The target was a tetratricopeptide repeat protein from Vibrio fluvialis.

Target sequence: MAKDSSLPIYELFNRNFEAAYPKLRNLADLGNADACYYLGKMYLRGDYVQQSDNYAFYLIKQSALQGCRDAQALISELYLQGEGCEQSRRKAILFLTKAAKQGCPDASVRLAEHYINGVVVKQNYNIALYWLRSNKPMKSLFTRKVILKEFVEQSEERREHKRLAMAINLYFSFIYWRVLKPIFTK

Starting minibinder sequence: MSRLEKILRILLSLDGDADEQVKLLDEVANKDEELAKQVVERIADNLEEFPEGLVLQIAVVLKYIARRTKNPSFRREIRRIIRRLRFR

Predicted complex (target, then binder):
Amino acid sequence: MAKDSSLPIYELFNRNFEAAYPKLRNLADLGNADACYYLGKMYLRGDYVQQSDNYAFYLIKQSALQGCRDAQALISELYLQGEGCEQSRRKAILFLTKAAKQGCPDASVRLAEHYINGVVVKQNYNIALYWLRSNKPMKSLFTRKVILKEFVEQSEERREHKRLAMAINLYFSFIYWRVLKPIFTK
Amino acid sequence: MSRLEKILRILLSLDGDADEQVKLLDEVANKDEELAKQVVERIADNLEEFPEGLVLQIAVVLKYIARRTKNPSFRREIRRIIRRLRFR
């Protein structure tokens, strides 16, 4: 996303929220999605402003509805916990999925974890695998190795590892021989 | 440079040797709970300073440790830190 030069990026980076606030407020009043996201986070944490879950949720939702990927990932967590809103697992998954579709690697992994665990959504290893496969831009081989190791171990703990291992084997056969073999044989 | 700082540099490198990083993470999570606590604490103390490109890697490191600790209080602390990372 191209950087909006009117956003107080320097002030935000240096955590100078007093200097950032007037610019964010003005831009958020004009409907700027990134400003709504940053201002919403300030209200969520109480940075310079009086903390407010309700107002934070309002701002982050306005940003998420405009397609801001980071806001979509964040509001999914607010819906899961009921922070500033009525708890909604359905809306949490809806927005987490929107963030994952925009290429957010953390959202894709979190979504896959939900489908493996079966707590927030009905368990579905095929959907979990889809989201792991969809995010080829995971940049770190280390991260991929750890995520795959975690999914295999969770499947073993739940005694469902044959289904998960079969799906992984079909998709990550190259990765299995380079990544998993040293972990399991050592 | 301290032992802890060397470990963090290796674990949080985006361009590091993945096999070395996995081995080190496994040693931290499974073999030395005091070291695991120090790693988690240093991550938590600097949570706002990490570039966005490291968010997933940090989350993965924290989750790995959380699933392997036998200390429920430490596990809950790690999960709170993961939430803070996502809200930062």

All structures and outcomes described here were computed, and none rests on a measured affinity.

The first trial made the mutation A18R in helix 2 of the binder, where the alanine lay against the target's L141, F142 and K145. The variant was predicted to be a poorer binder than the starting design, which remained the working design. It could not be placed reliably on the target. A long, positive side chain probably suited neither the space available nor the nearby lysine.

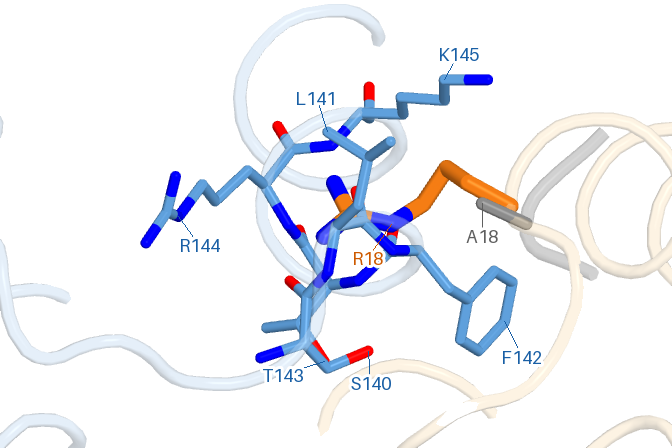
A18R overlaid on the earlier pose beside target L141, F142 and K145, with the old side chain in gray, the new one in orange and target residues in blue. Throughout, dashed lines are the polar contacts of just the one model drawn; some don't hold up in repeat predictions, and the text doesn't count them.

The second trial combined V60S/R68H in helix 4. V60 rested on the target's V146 and I147, while R68 formed salt bridges with target E150 and E153, close to the like charge of K149. Predicted affinity stood below that of the working design, and the binding mode became uncertain. Serine offers less nonpolar surface than valine and histidine is mostly uncharged, so either change could have been responsible.

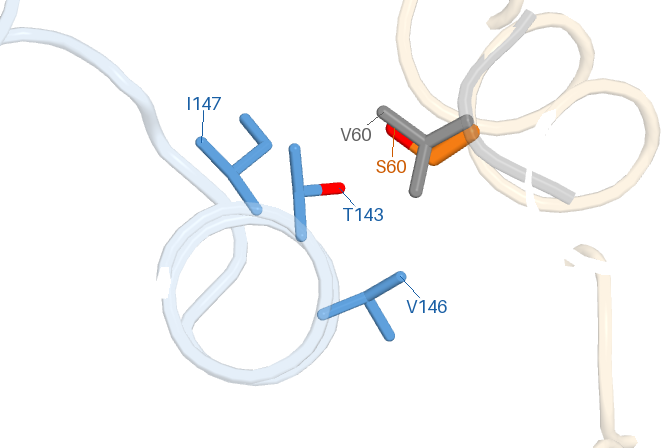
V60S overlaid on the earlier pose, with target T143, V146 and I147.

The third trial, D19F/R67Q, altered helices 2 and 4. D19 paired with the target's K145, and R67 paired with target E150 and E157 while touching Q154. Modelled recognition of the target was poorer than in the working design, and no dependable arrangement emerged. Both mutations removed a charge that complemented the target, a plausible cost that could not be divided between them.

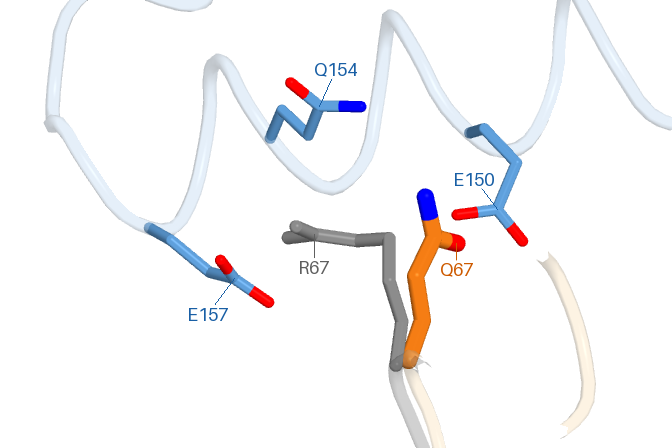
R67Q overlaid on the earlier pose, with target E150, Q154 and E157.

The fourth trial introduced F50Y in a binder loop, where the phenylalanine had no persistent contact with the target. The predicted interaction was reinforced, and the variant became the working design. The tyrosine also stayed clear of the target, although binder R67 gained a salt bridge with target E153. Any effect of the added hydroxyl was presumably indirect.

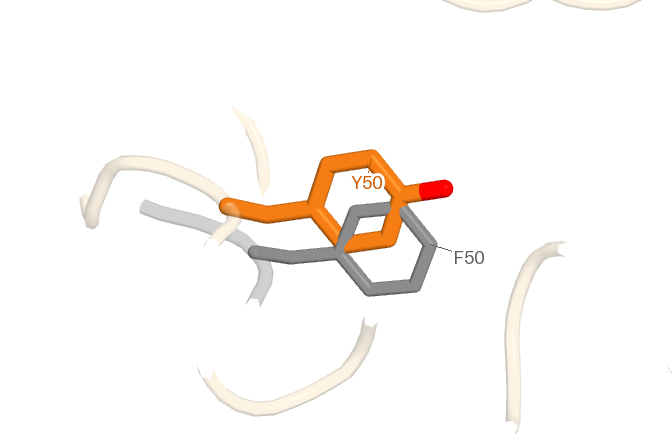
F50Y, with no target residue near enough to be drawn.

The fifth trial placed R86W in helix 5. The arginine formed a salt bridge with the target's D106 and lay against R110 despite their like charges. The mutation was expected to make the binder hold the target less well, and it was not kept. Tryptophan touched D106 but lost the salt bridge and the R110 contact. Pairing with the aspartate apparently mattered more than relief from the neighbouring positive charge.

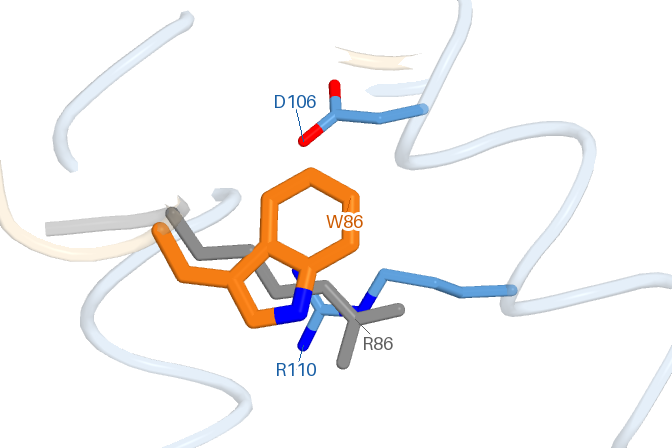
R86W with target D106 and R110.

The sixth trial tested the next position with F87Y. The phenylalanine nestled against the target's L44, L74 and E77, and its backbone hydrogen-bonded to target R45. Interaction with the target was predicted to be essentially unaffected, so F87 stayed. Tyrosine kept those contacts, reached target L78 and hydrogen-bonded to target E83. Binder R83 also gained a hydrogen bond to target Q81, while binder V60 lost touch with target T143. The site seemed to accept either ring, with no net reward for the extra contacts.

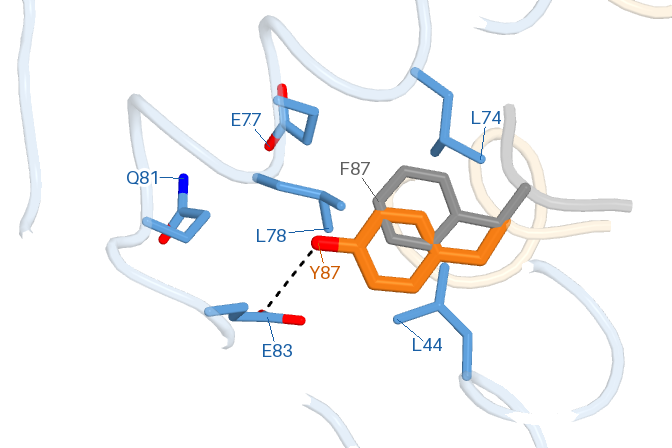
F87Y with target L44, L74, E77, L78, Q81 and E83.

The seventh trial made A18M/Q21Y in helix 2. A18 sat against the target's L141, F142 and K145, and Q21 also leaned on F142. The variant was predicted to be a far poorer binder than the working design, and its position on the target was unresolved. Two larger side chains may have crowded the surface around F142, though neither was tested alone.

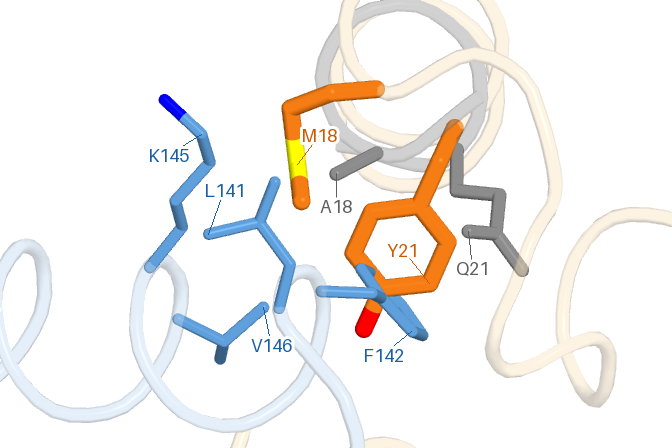
A18M/Q21Y overlaid on the earlier pose, with target L141, F142, K145 and V146.

The eighth trial made the conservative mutation K63R in helix 4, where the lysine formed a salt bridge with the target's E113. Computed affinity fell below that of the working design, and the lysine was retained. Arginine bridged to both E113 and D106 of the target, but binder R67 lost its link to target E153. The broader charged group may have shifted the helix, although the contacts did not clearly explain the result.

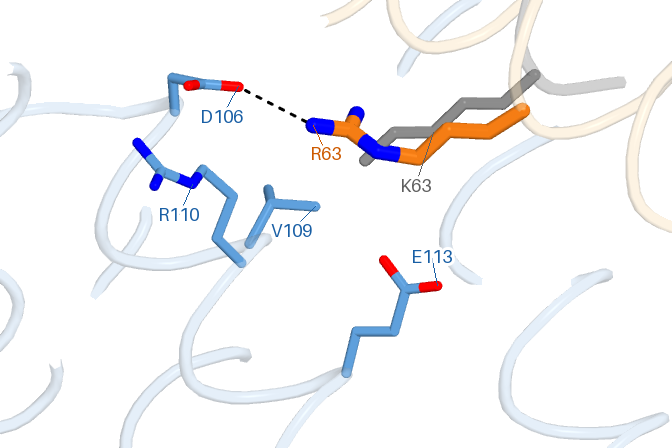
K63R with target D106, V109, R110 and E113.

The ninth trial introduced V22L in helix 2, where the valine touched the target's F142 and K145. Predicted recognition improved over the working design, and the mutation was carried forward with F50Y. Leucine contacted only F142, and its longer nonpolar side chain may have fitted the ring better. Distant contacts shifted too. Binder R86 settled against target D106, and binder F87 exchanged target L44 for A73 and gained a backbone hydrogen bond to K41. Binder E48 no longer lay snugly against target R15, though their salt bridge remained.

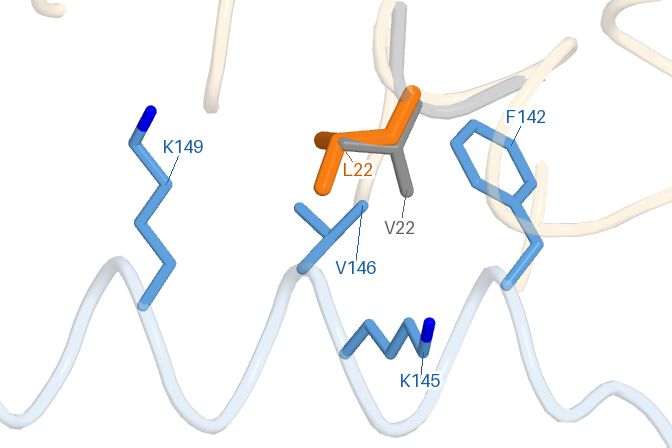
V22L with target F142, K145, V146 and K149.

The tenth trial combined R83Q/R86L in helix 5. Binder R83 paired with the target's E83, and R86 paired with target D106 while lying against R110. The modelled interaction was severely undermined, and both arginines stayed. Glutamine only grazed target L44, R45 and L74, and leucine touched D106 with no charge to offer it. Binder K63 also lost its bridge to target E113. Together with R86W, this suggested that helix 5 relied on charge pairing, although the share due to R83Q was unknown.

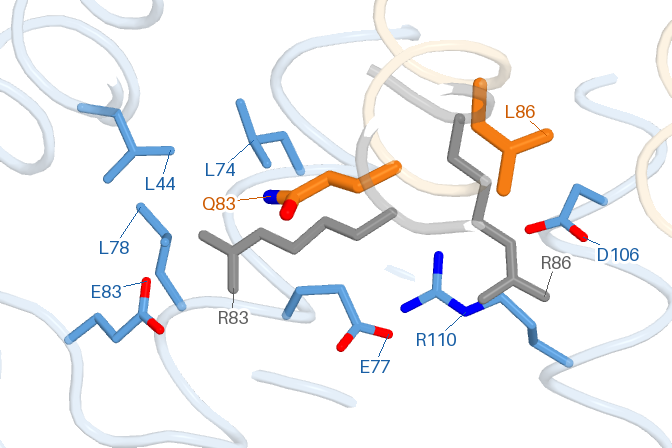
R83Q/R86L with target L44, L74, E83, D106 and R110.

The eleventh trial made K37V/A59V, in helices 3 and 4 respectively. Neither original residue had a lasting contact with the target. The pair was predicted to make the binder engage the target better, and both mutations entered the working design. V37 remained off the interface, and V59 merely brushed the target's D106. Such slight contact did not account for the gain, which could not be assigned to either mutation.

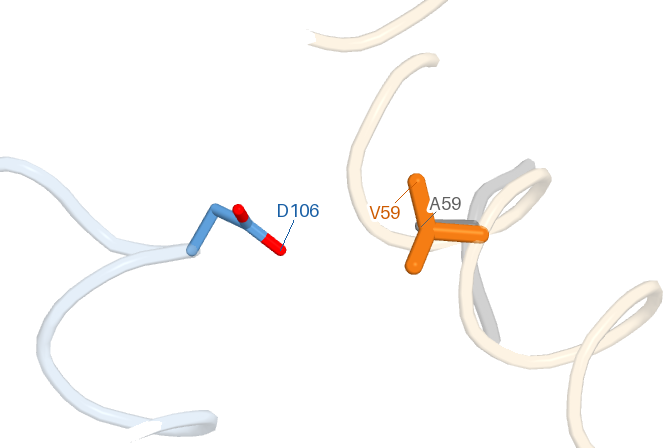
A59V with target D106.

The twelfth trial placed I10L in helix 1, where the isoleucine did not engage the target. The predicted interaction was neither favoured nor disfavoured, and I10 was kept. Leucine likewise made no stable contact. Elsewhere, binder L56 reached target P137, and binder R84 came near the like charge of target R15. An exchange of similar side chains away from the interface was evidently tolerated.

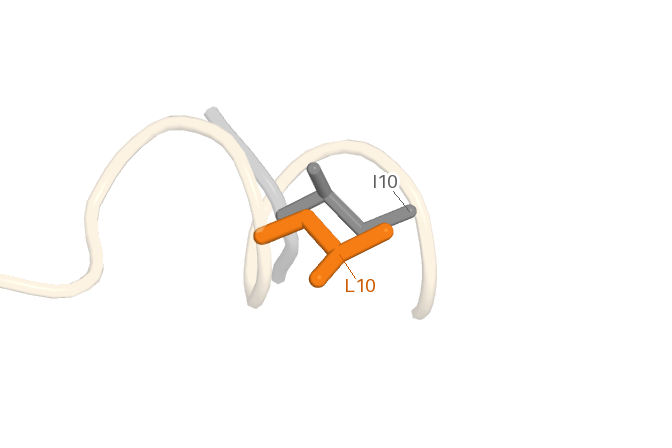
I10L, with no target residue within drawing range.

The thirteenth trial made L14E in a binder loop, where the leucine only skimmed the target's S140. The variant was predicted to bind on par with the working design and was not adopted. Glutamate touched S140 just as lightly, suggesting that this position was too peripheral for a new charge to matter.

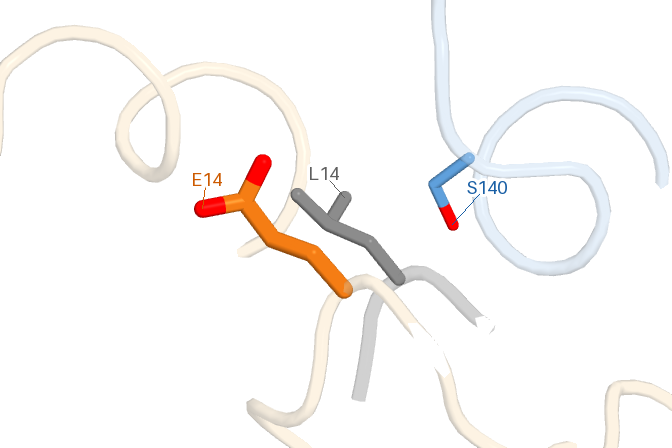
L14E with target S140.

The fourteenth trial introduced E49N in helix 3, at a glutamate with no regular partner on the target. Expected affinity stood about level with that of the working design, which was left unchanged. Asparagine found no partner either, so the lost charge had probably contributed little to recognition.

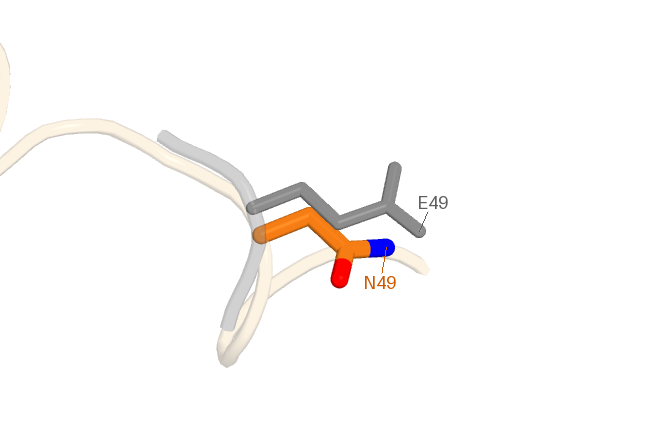
E49N, with no target residue close enough to show.

The fifteenth trial made L22D in helix 2, replacing the leucine that rested on the target's F142. Computed recognition was far poorer than in the working design, and the leucine stayed. Aspartate made no sustained contact with the target. In helix 4, Y64 and R68 drew away from target K149, and R67 lost its bridge to target E157. A short, charged side chain is costly to bury against an aromatic ring, and the order of leucine, then valine, then aspartate pointed to a need for nonpolar bulk.

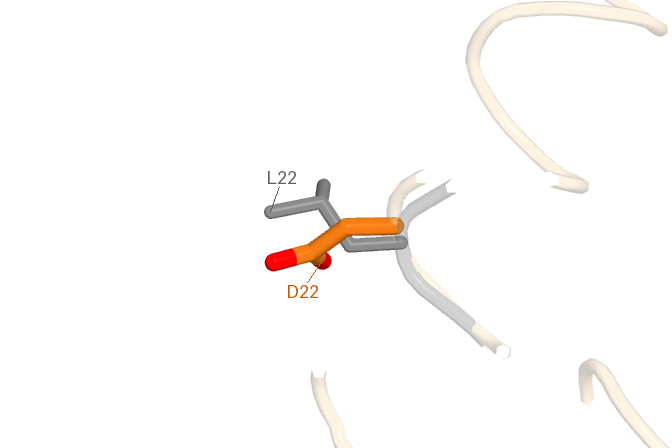
L22D with the earlier binder overlaid on the new pose, and no target residue near enough to be drawn.

The sixteenth trial tested A18S at the helix 2 alanine that met the target's L141, F142 and K145. The predicted interaction was essentially undisturbed, and alanine was retained. Serine preserved those contacts and added a hydrogen bond to K145, while binder R68 moved away from target K149. Set beside the arginine and methionine variants, this suggested that small size mattered more here than polarity.

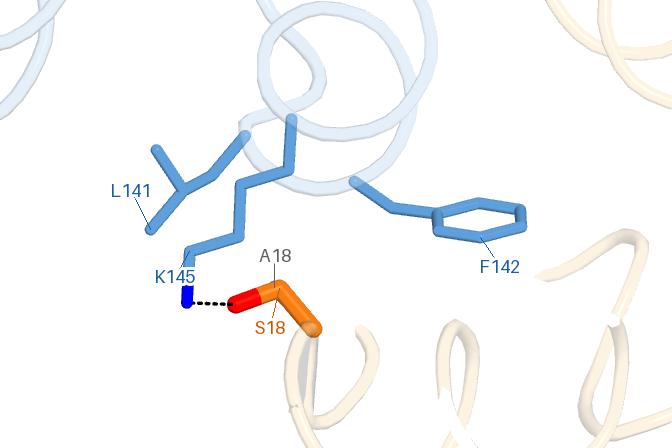
A18S with target L141, F142 and K145.

The seventeenth trial combined Y64Q/R68Q in helix 4. Y64 lay across the target's V146, K149 and E150, and R68 bridged to target E150 and E153 near K149. The mutations were expected to make the binder hold the target far less well, and no trustworthy binding mode was found. The combined loss of a broad aromatic surface and a complementary charge was the likely cause, but their separate costs were unknown.

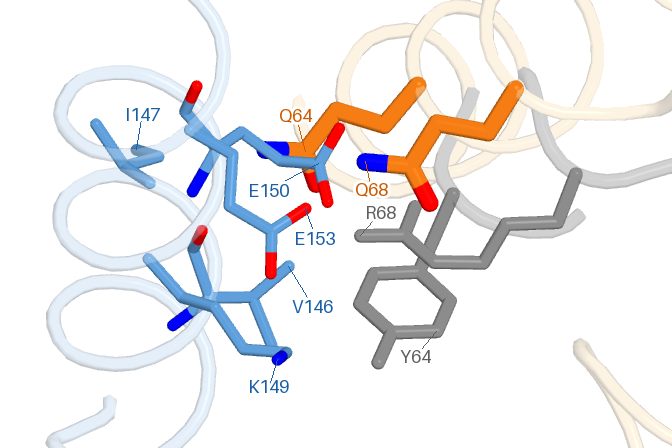
Y64Q/R68Q overlaid on the earlier pose, with target V146, K149, E150 and E153.

The eighteenth trial made K63E, reversing the charge of the helix 4 lysine that paired with the target's E113. Interaction with the target was predicted to be disfavoured, and the variant was set aside. Glutamate found no stable partner, probably because E113 repelled it. Binder R67 touched target Q154 but lost E153, and binder E48 lost its bridge to target R15. Since arginine had also fared worse than lysine, both charge and shape seemed to count here.

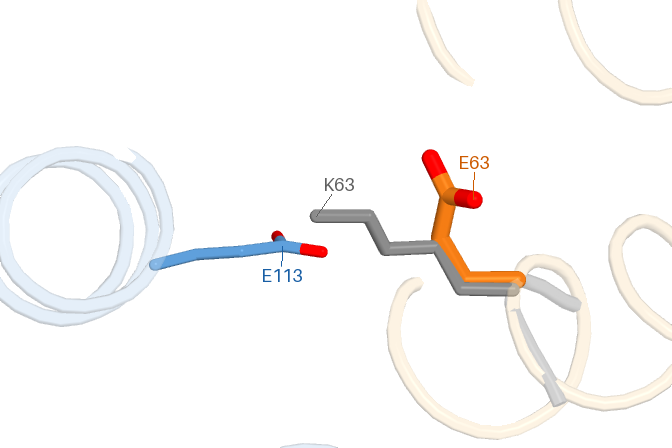
K63E with target E113.

The best design overall carried V22L/K37V/F50Y/A59V. It was predicted to bind far better than the starting design, with a confidently modelled interface.

Final sequence: MSRLEKILRILLSLDGDADEQLKLLDEVANKDEELAVQVVERIADNLEEYPEGLVLQIVVVLKYIARRTKNPSFRREIRRIIRRLRFR

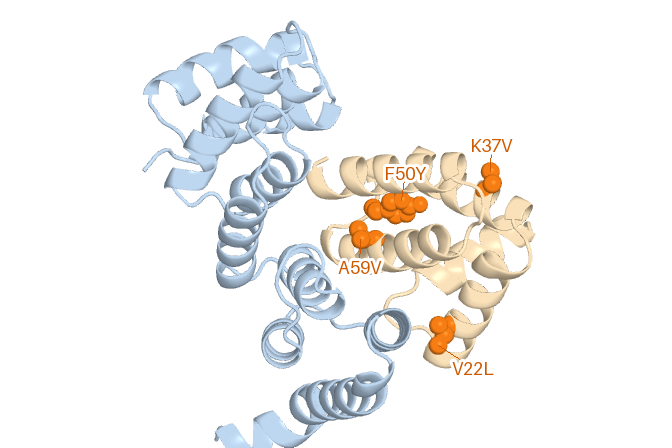
The final complex, with the target in pale blue, the binder in pale orange and the side chains that differ from the start as orange spheres.

The predictions favoured a binder that covered the target's nonpolar patch at F142, V146 and I147 and matched the charges around it. Binder L22, L25, V60, V61 and Y64 supplied that cover, with Q21 against F142 and Q57 hydrogen-bonded to target S140 and T143. Position 22 did best with leucine, and position 18 with a small residue, alanine or serine. Position 87 accepted phenylalanine or tyrosine against a separate patch around target L74.

Among the charges, the predictions favoured lysine at binder position 63 for target E113 and arginine at 86 for target D106. Paired mutations also supported keeping binder D19 for target K145, R67 and R68 for target E150, E153 and E157, and R83 for target E83, although these were never isolated, nor were V60 and Y64. The changes to avoid were bulk at position 18, an acidic residue at 22 or 63, and the removal of charges that paired with the target. Added hydrogen bonds or salt bridges did not by themselves improve predicted binding, whereas Y50 and the V37/V59 pair helped with little or no direct contact.